# Side-chain swaps in a minibinder against a GNAT acetyltransferase

The target is a GNAT family acetyltransferase from Rhodanobacteraceae.

Target sequence: MRLPGFPVAGHADDKLAESVAVAGLRLKDCDERDLPFLRVLYRQTRDDELAGTGWAEAERMAFSDQQFGMQHIHFVSHFPRARFFVLQREGRDIGRYYLDVTGEAWHVVDIALVSDARGQGIGTALLRATRALAPAVTLSVAVNNPAAMRLYERLGFVDEGAAGGMHRRMRAS

Starting binder: MSKFNRLPPRVRNIMPGFGDFSIEELSAEELKEFIKFLKLFLRLTKKSNIPTKEEDIRVIKRLIKEAKEELKKK

Computed backbone of the complex, before any changes:
């Protein structure tokens, strides 16, 4: 199945890249060659939920890959000017960071880490670096993810109400 | 209200994270992929032995019908 490509990254002041480099992190603009990694990353975000289905592994992977494709089309269609980054540490791909900087507030479209990179302060480092550059930062967090919501509150994000039926919009200024 | 928000919890928790948009807001390309996803989901749900199987099948079939109808408007 062929997916649409990522938007072409504009010329960017890479102050964000410099800021996260202090934490040992690199941001690489996504292109089509990153799709295999991003698909595997998405499978990891679904593992626990799909393990309870009783489906065979091949069927779980096919289901997860179809969700990934649908999500990818949605992101590139609705955020055509966003920066789509693969997050790297020590030369390895460890996550994605999708960030729309076109508005007065910068919007974190998505942040996800491979399983073995979670719980190490990486999300905190990304969000602090982003907040240091942006007038304000917004994000949406799933209502069934209270750990992420608590983290964002500790980082100064304030709940601004529903963002659809399954998410809360949060803002830090 | 988004139609994704009315799905049963097991079905809703498996859906992709774009459920904040209504079907009417999806492009034709998004709708085609959504329909492919729903058809796969229907096939896998029919094979399962989950307690909510019959209700989940009804919801997925309804959503396929609605997505196809919206696609025709594009």
């Amino acid at each position: 199945m062929r997916l649409p490509g990522f938007p072409v990254a504009g010329h960017a002041d890479d102050k964000l890249a410099e800021s996260v480099a202090v934490a040992g992190l690199r941001l690489k603009d996504c292109d089509e060659r990153d799709l295999p990694f991003l698909r595997v990353l998405y499978r990891q975000t679904r593992d626990d939920e799909l393990a309870g289905t009783g489906w065979a592994e091949a069927e779980r992977m096919a289901f997860s890959d179809q969700q990934f494709g649908m999500q990818h089309i949605h992101f590139v269609s609705h955020f055509p000017r966003a920066r789509f980054f693969v997050l790297q540490r020590e030369g390895r791909d460890i996550g994605r960071y999708y960030l729309d900087v076109t508005g007065e507030a910068w919007h974190v479209v998505d942040i996800a880490l491979v399983s073995d990179a979670r719980g190490q302060g990486i999300g905190t480092a990304l969000l602090r670096a982003t907040r240091a550059l942006a007038p304000a930062v917004t994000l949406s967090v799933a209502v069934n993810n209270p750990a992420a919501m608590r983290l964002y509150e500790r980082l100064g994000f304030v709940d601004e109400g529903a963002a659809g039926g399954m998410h809360r919009r949060m803002r830090a200024s | 209200m988004s139609k994704f928000n009315r799905l049963p919890p097991r079905v809703r928790n498996i859906m992709p994270g774009f459920g904040d948009f209504s079907i009417e807001e999806l492009s034709a390309e998004e709708l085609k992929e959504f329909i492919k996803f729903l058809k796969l989901f229907l096939r896998l749900t029919k094979k399962s032995n989950i307690p909510t199987k019959e209700e989940d099948i009804r919801v997925i079939k309804r959503l396929i019908k609605e997505a196809k109808e919206e696609l025709k408007k594009k």

All structures and binding outcomes here are computer predictions, with nothing measured at the bench.

## R10N/G17S

Computed binding stayed about level with R10N/G17S. The binder's Arg10 had only grazed target Gly52 and Thr53, and Asn10 found no steady partner. Ser17 made a backbone hydrogen bond to target Gln71, but this brought no net benefit, so the starting design was kept.

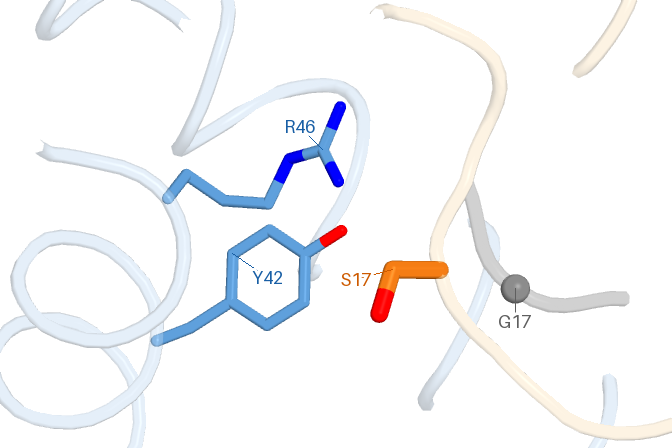
G17S near target Tyr42 and Arg46, with the old side chain gray, the new one orange and target residues blue. The close-ups each come from a single predicted structure, whose polar contacts are dashed; the text counts only contacts that most of the models share.

## L7I/I50L

The L7I/I50L variant outperformed the starting design in silico and became the best design so far. Neither loop position had held a steady target contact. Now Ile7 brushed target Met166 and Leu50 packed against target Thr53. Moving a side-chain branch may have improved the fit, though either swap could have been responsible.

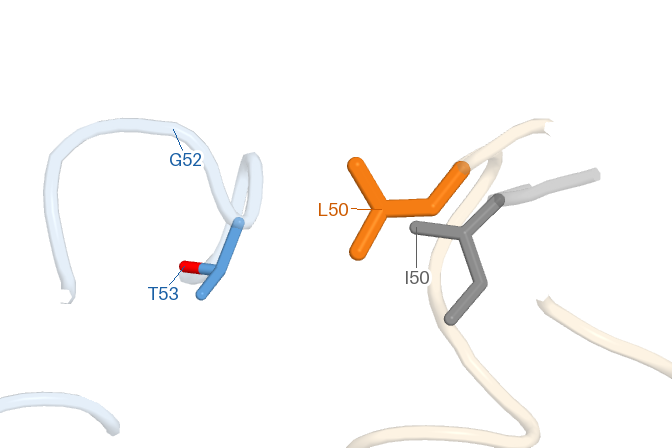
I50L beside target Gly52 and Thr53.

## N13A/E29N/F34K/L44E

Computed binding fell sharply with N13A/E29N/F34K/L44E, and the variant was dropped. No reliable pose emerged. Binder Asn13 had made only light contact, but Glu29 had rested on target Ile73, Phe34 on Met70, and Leu44 on Trp55, Glu59 and Phe63. Replacing hydrophobic side chains with charged ones, including an acid beside target Glu59, plausibly hurt, although no swap was isolated.

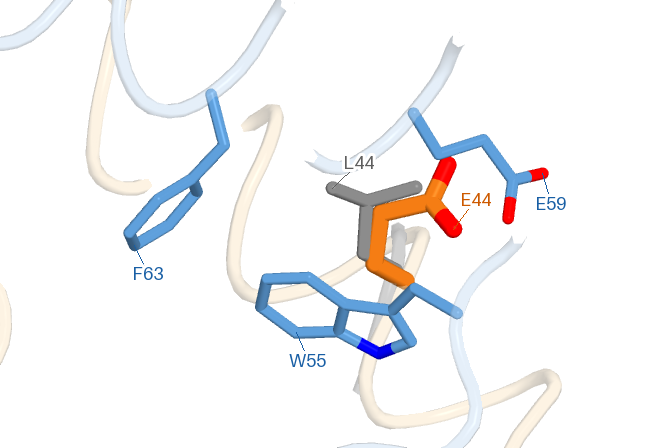
L44E laid onto the earlier design's pose, with target Trp55, Glu59 and Phe63.

## L40W

On its own, L40W was expected to give a much weaker binder and was not kept. Leu40, in the binder's second helix, had packed against target Phe63 and Gln66. With tryptophan there, the complex could not be modelled confidently. The larger ring may have been hard to accommodate in this particular design.

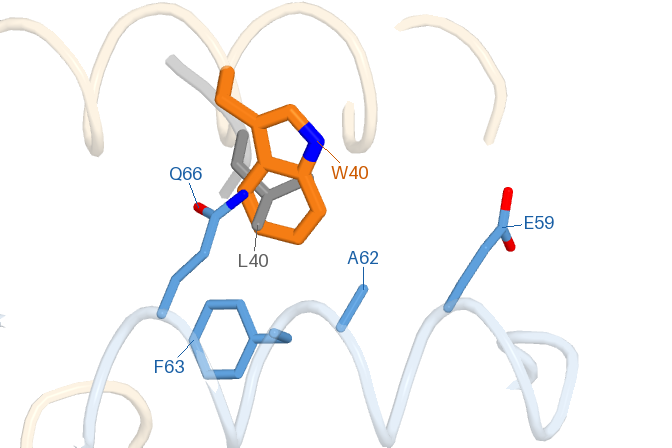
L40W with target Glu59, Ala62, Phe63 and Gln66.

## P16A

P16A raised computed binding and was carried forward. Pro16, in the binder's first helix, had leaned on target Gln67, whereas Ala16 formed a backbone hydrogen bond with target His167. Nearby, binder Arg10 bonded to the backbone of target Gly52, and Ile14 gained packing on target Leu50.

Proline restricts the backbone and lacks an amide hydrogen to donate, so removing it may have let this stretch settle more favorably. Because the swap came alone, the gain belonged to this position.

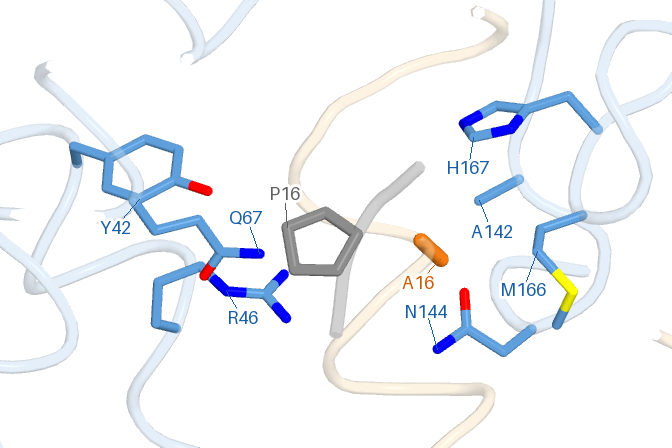
P16A among target residues including Gln67, Met166 and His167.

## F4L/L40W

The F4L/L40W variant performed about as well in silico as the best design so far, which stayed in place. Binder Leu4 kept the old phenylalanine's contact with target Met166 but lost Gly165. Trp40 spread across target Ala62, Phe63 and Gln66, while binder Leu44 lost its backbone hydrogen bond to target Trp55.

Tryptophan could therefore fit at position 40. Ala16 or Leu4 may have made the difference from the earlier attempt, but the contacts did not show how.

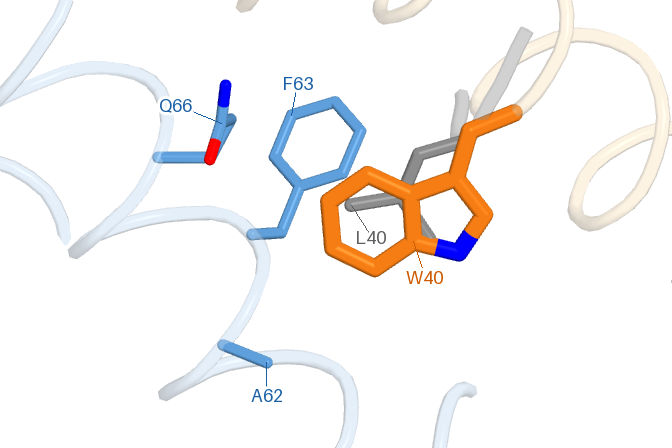
L40W against target Ala62, Phe63 and Gln66.

## E33N/F41V

With E33N/F41V, computed binding dropped steeply, and both swaps were discarded. Binder Phe41 had packed against target Trp55 and Phe63, but the smaller Val41 reached only Phe63. Asn33 packed on target Met1 and Met70, which Glu33 had merely skimmed, while binder Phe21 and Phe34 lost Met70. Thinner aromatic packing was a plausible cause, and valine also suits helices poorly, but Asn33 may have shared the blame.

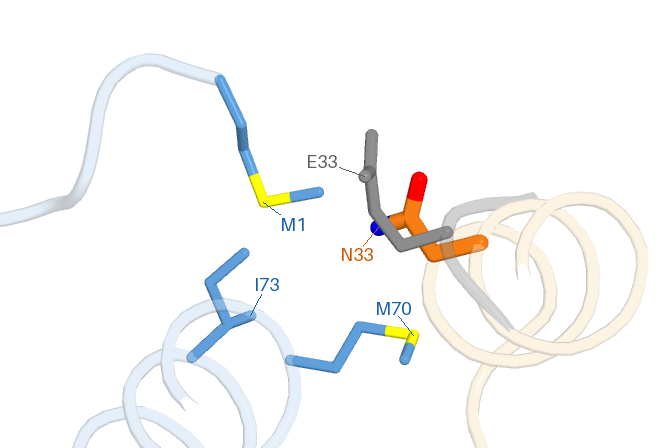
E33N near target Met1, Met70 and Ile73.

## R10Y/D20N/E30G/L44K

R10Y/D20N/E30G/L44K underperformed by a wide margin in silico and was set aside. Binder Tyr10 lost arginine's hydrogen bond to target Gly52. Asn20 preserved most of aspartate's contacts but not its salt bridge to target Arg169, and Gly30 gave up the hydrogen bonds to target His74 and His78.

Lys44 gained a salt bridge to target Glu59 while losing contact with Phe63. That new charge pair evidently could not offset the combined losses.

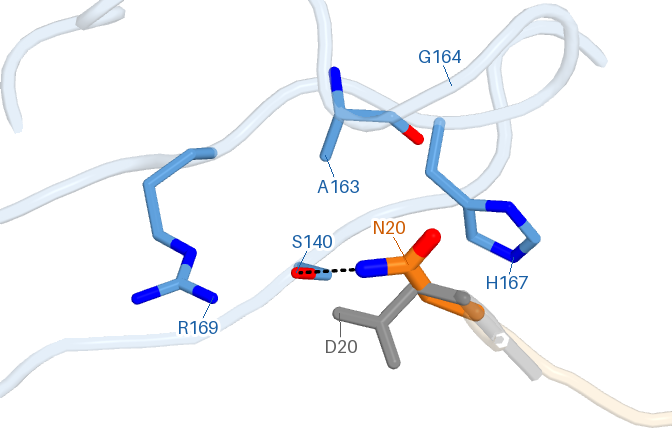
D20N with target Ser140, Ala163, His167 and Arg169.

## F4Y/I14A/G17I/D20S

The variant carrying F4Y/I14A/G17I/D20S was expected to be a stronger binder and became the best design so far. Binder Ile17 traded glycine's backbone hydrogen bonds to target Tyr42 and Gln71 for packing on Gln67 and Met70. Tyr4 kept the contacts phenylalanine had made.

The other swaps shed contacts. Ala14 lost target Arg46 and Leu50, and Ser20 retained only target Ala163. Hydrophobic packing by Ile17 was an appealing explanation for the gain, but it was never tested alone.

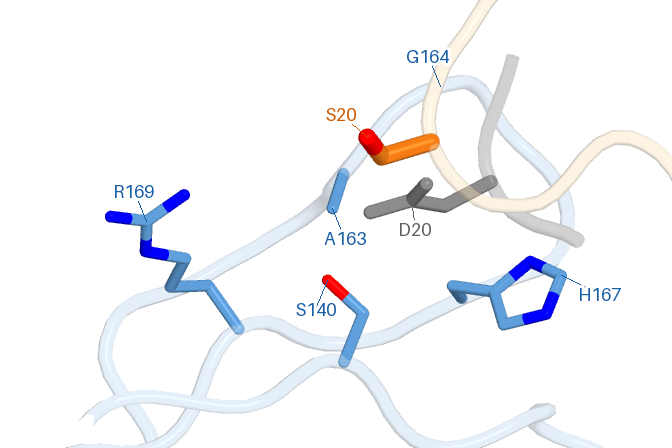
D20S with target Ser140, Ala163, His167 and Arg169.

## Y4F/E30D/L40E/S48A

Y4F/E30D/L40E/S48A sent computed binding far down and was not adopted. Without a dependable pose, only the old contacts offered clues. Binder Glu30 had hydrogen-bonded to target His74 and His78, which the shorter aspartate might struggle to reach. Glu40 replaced a hydrophobic side chain that had lain against target Gln66. Phe4 had been tolerated earlier and Ser48 had made little contact, so those swaps seemed less likely causes.

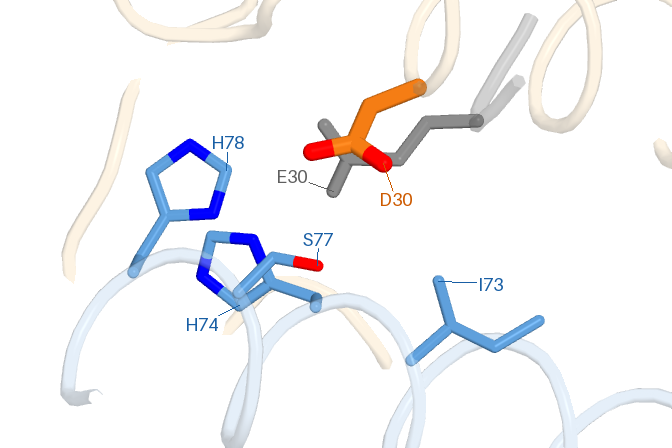
E30D beside target Ile73, His74, Ser77 and His78.

## G19K/E30R/L44Q/L50Y

A far weaker binder was predicted for G19K/E30R/L44Q/L50Y, so nothing was carried forward. The binder could not be placed with confidence. Arg30 reversed the charge facing the target's histidines, and Gln44 put a polar group where leucine had met target Trp55 and Phe63. The swaps also enlarged binder Gly19, whose backbone had bonded to target His167, and Leu50, which had packed on Thr53. Any of these could have contributed.

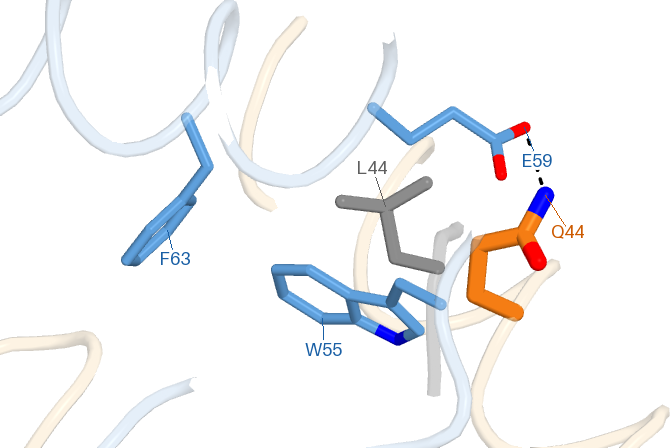
L44Q with target Trp55, Glu59 and Phe63.

## S20D/T45D

Computed binding went up with S20D/T45D, making this the best design so far. Restored Asp20 packed on target Ala163 just as serine had, without recovering its earlier salt bridge. Asp45, like threonine, only brushed target Trp55.

The local contacts thus did not explain the gain. The changes appeared elsewhere, as binder Arg10 packed against target Glu49 and Phe63, and binder Asn13 hydrogen-bonded to Glu49.

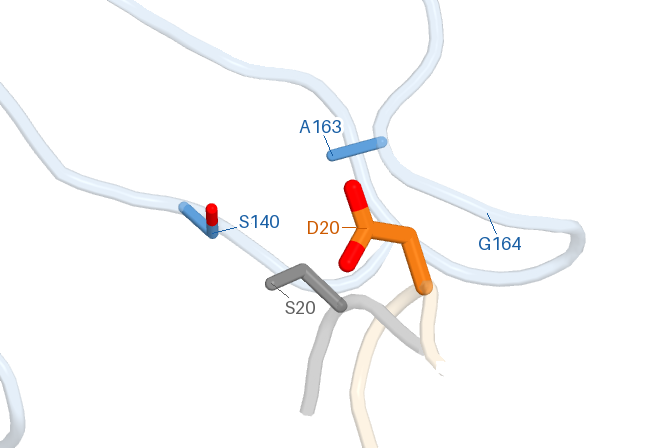
S20D near target Ser140, Ala163 and Gly164.

## K36F/F37L

K36F/F37L underperformed badly in silico and was rejected. Binder Phe36 removed a positive charge near target Arg2 and packed on Gln66, which looked helpful in principle. However, Leu37 kept target Phe63, Gln66 and Gln67 without reaching Met70 as Phe37 had. Binder Arg10 and Asn13 also lost their recently gained interactions. The ring at position 37 may have been needed to span this patch, though its effect was not separated from that of Phe36.

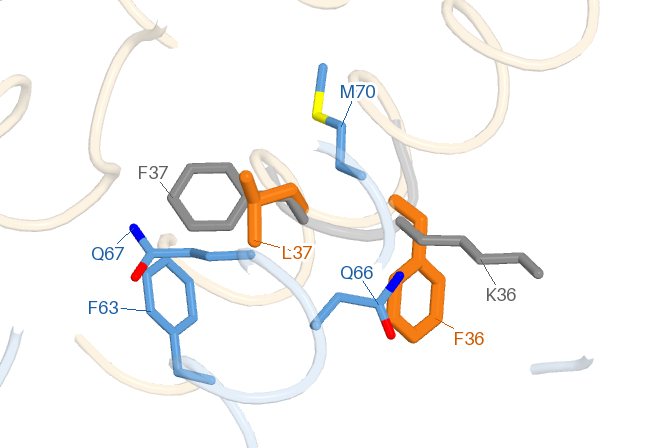
K36F/F37L with target Phe63, Gln66, Gln67 and Met70.

## N13L/E33N

The N13L/E33N variant was expected to bind much more weakly and was left behind. Binder Leu13 packed against target Arg46 and Glu49 but could not make asparagine's hydrogen bond to Glu49. Asn33 lost glutamate's hydrogen bonds to target Gln66 and its packing on Ile73, and the binder's pose shifted. Both variants containing Asn33 fared poorly, suggesting that the longer, acidic side chain suited this site, although each included another swap.

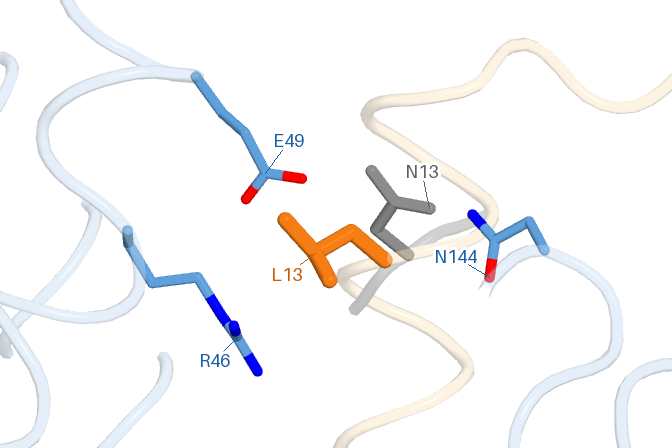
N13L near target Arg46, Glu49 and Asn144.

## Y4K/G19V/E30Y/F34Y

For Y4K/G19V/E30Y/F34Y, computed binding went down heavily, and the swaps were not retained. Binder Tyr30 packed on target Met70, Ile73 and His74 but lost the hydrogen bonds to His74 and His78. Val19 gained packing on target His167, while contacts at positions 4 and 34 hardly changed. Binder Arg10 and Asn13 again lost their hold on target Glu49. The added packing apparently could not make up for the lost polar pairing.

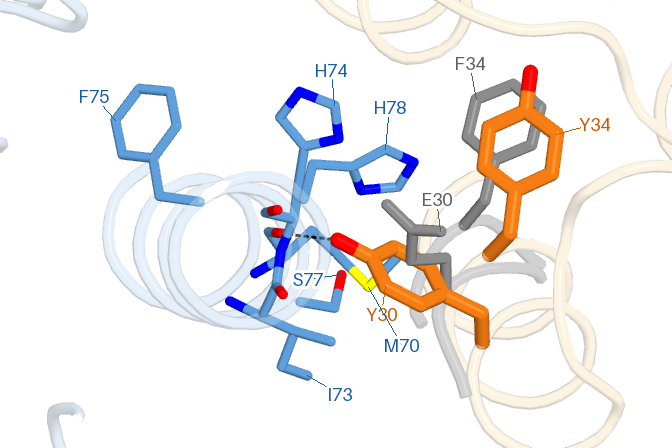
E30Y/F34Y with target residues including Met70, Ile73, His74 and His78.

## The final design and what the target wants

The best design overall came from the S20D/T45D variant and was expected to be a much stronger binder than the start, with a confidently modelled interface. It carried F4Y/L7I/I14A/P16A/G17I/T45D/I50L, with position 20 back at its original aspartate.

Final binder: MSKYNRIPPRVRNAMAIFGDFSIEELSAEELKEFIKFLKLFLRLDKKSNLPTKEEDIRVIKRLIKEAKEELKKK

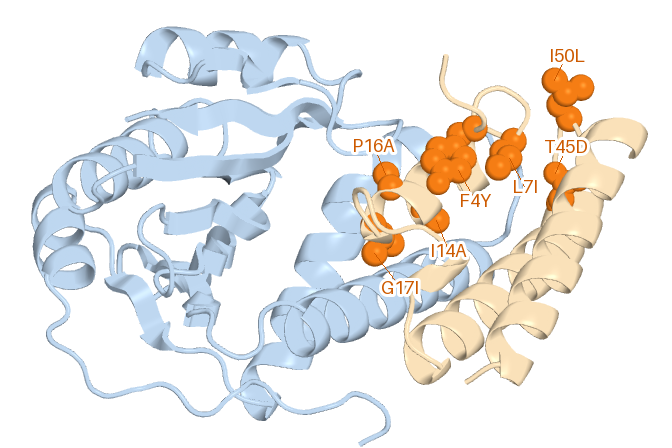
The final complex, with the target pale blue, the binder pale orange and side chains that differ from the start shown as orange spheres.

The predictions favored hydrophobic coverage of the target's Phe63 and Met70 surface. Binder Phe37 spanned both residues, Leu40, Phe41 and Leu44 gathered around Phe63, and Ile17 and Phe18 covered Met70. In the first helix, alanine was preferred to proline at position 16, the only gain traced to a single swap.

Around that core, the predictions favored matched polar partners: binder Glu30 for target His74 and His78, Glu33 for Gln66, Asn13 for Glu49, and Lys47 for Glu59. Every variant that replaced Glu30 or Leu44 had much lower computed binding, though always alongside other swaps.

On this evidence, the changes to avoid were smaller side chains at binder positions 37 and 41, polar or charged ones at 44, and loss of glutamate at 30 or 33. Tryptophan at 40 was at best neutral in silico, even when it covered more of the target.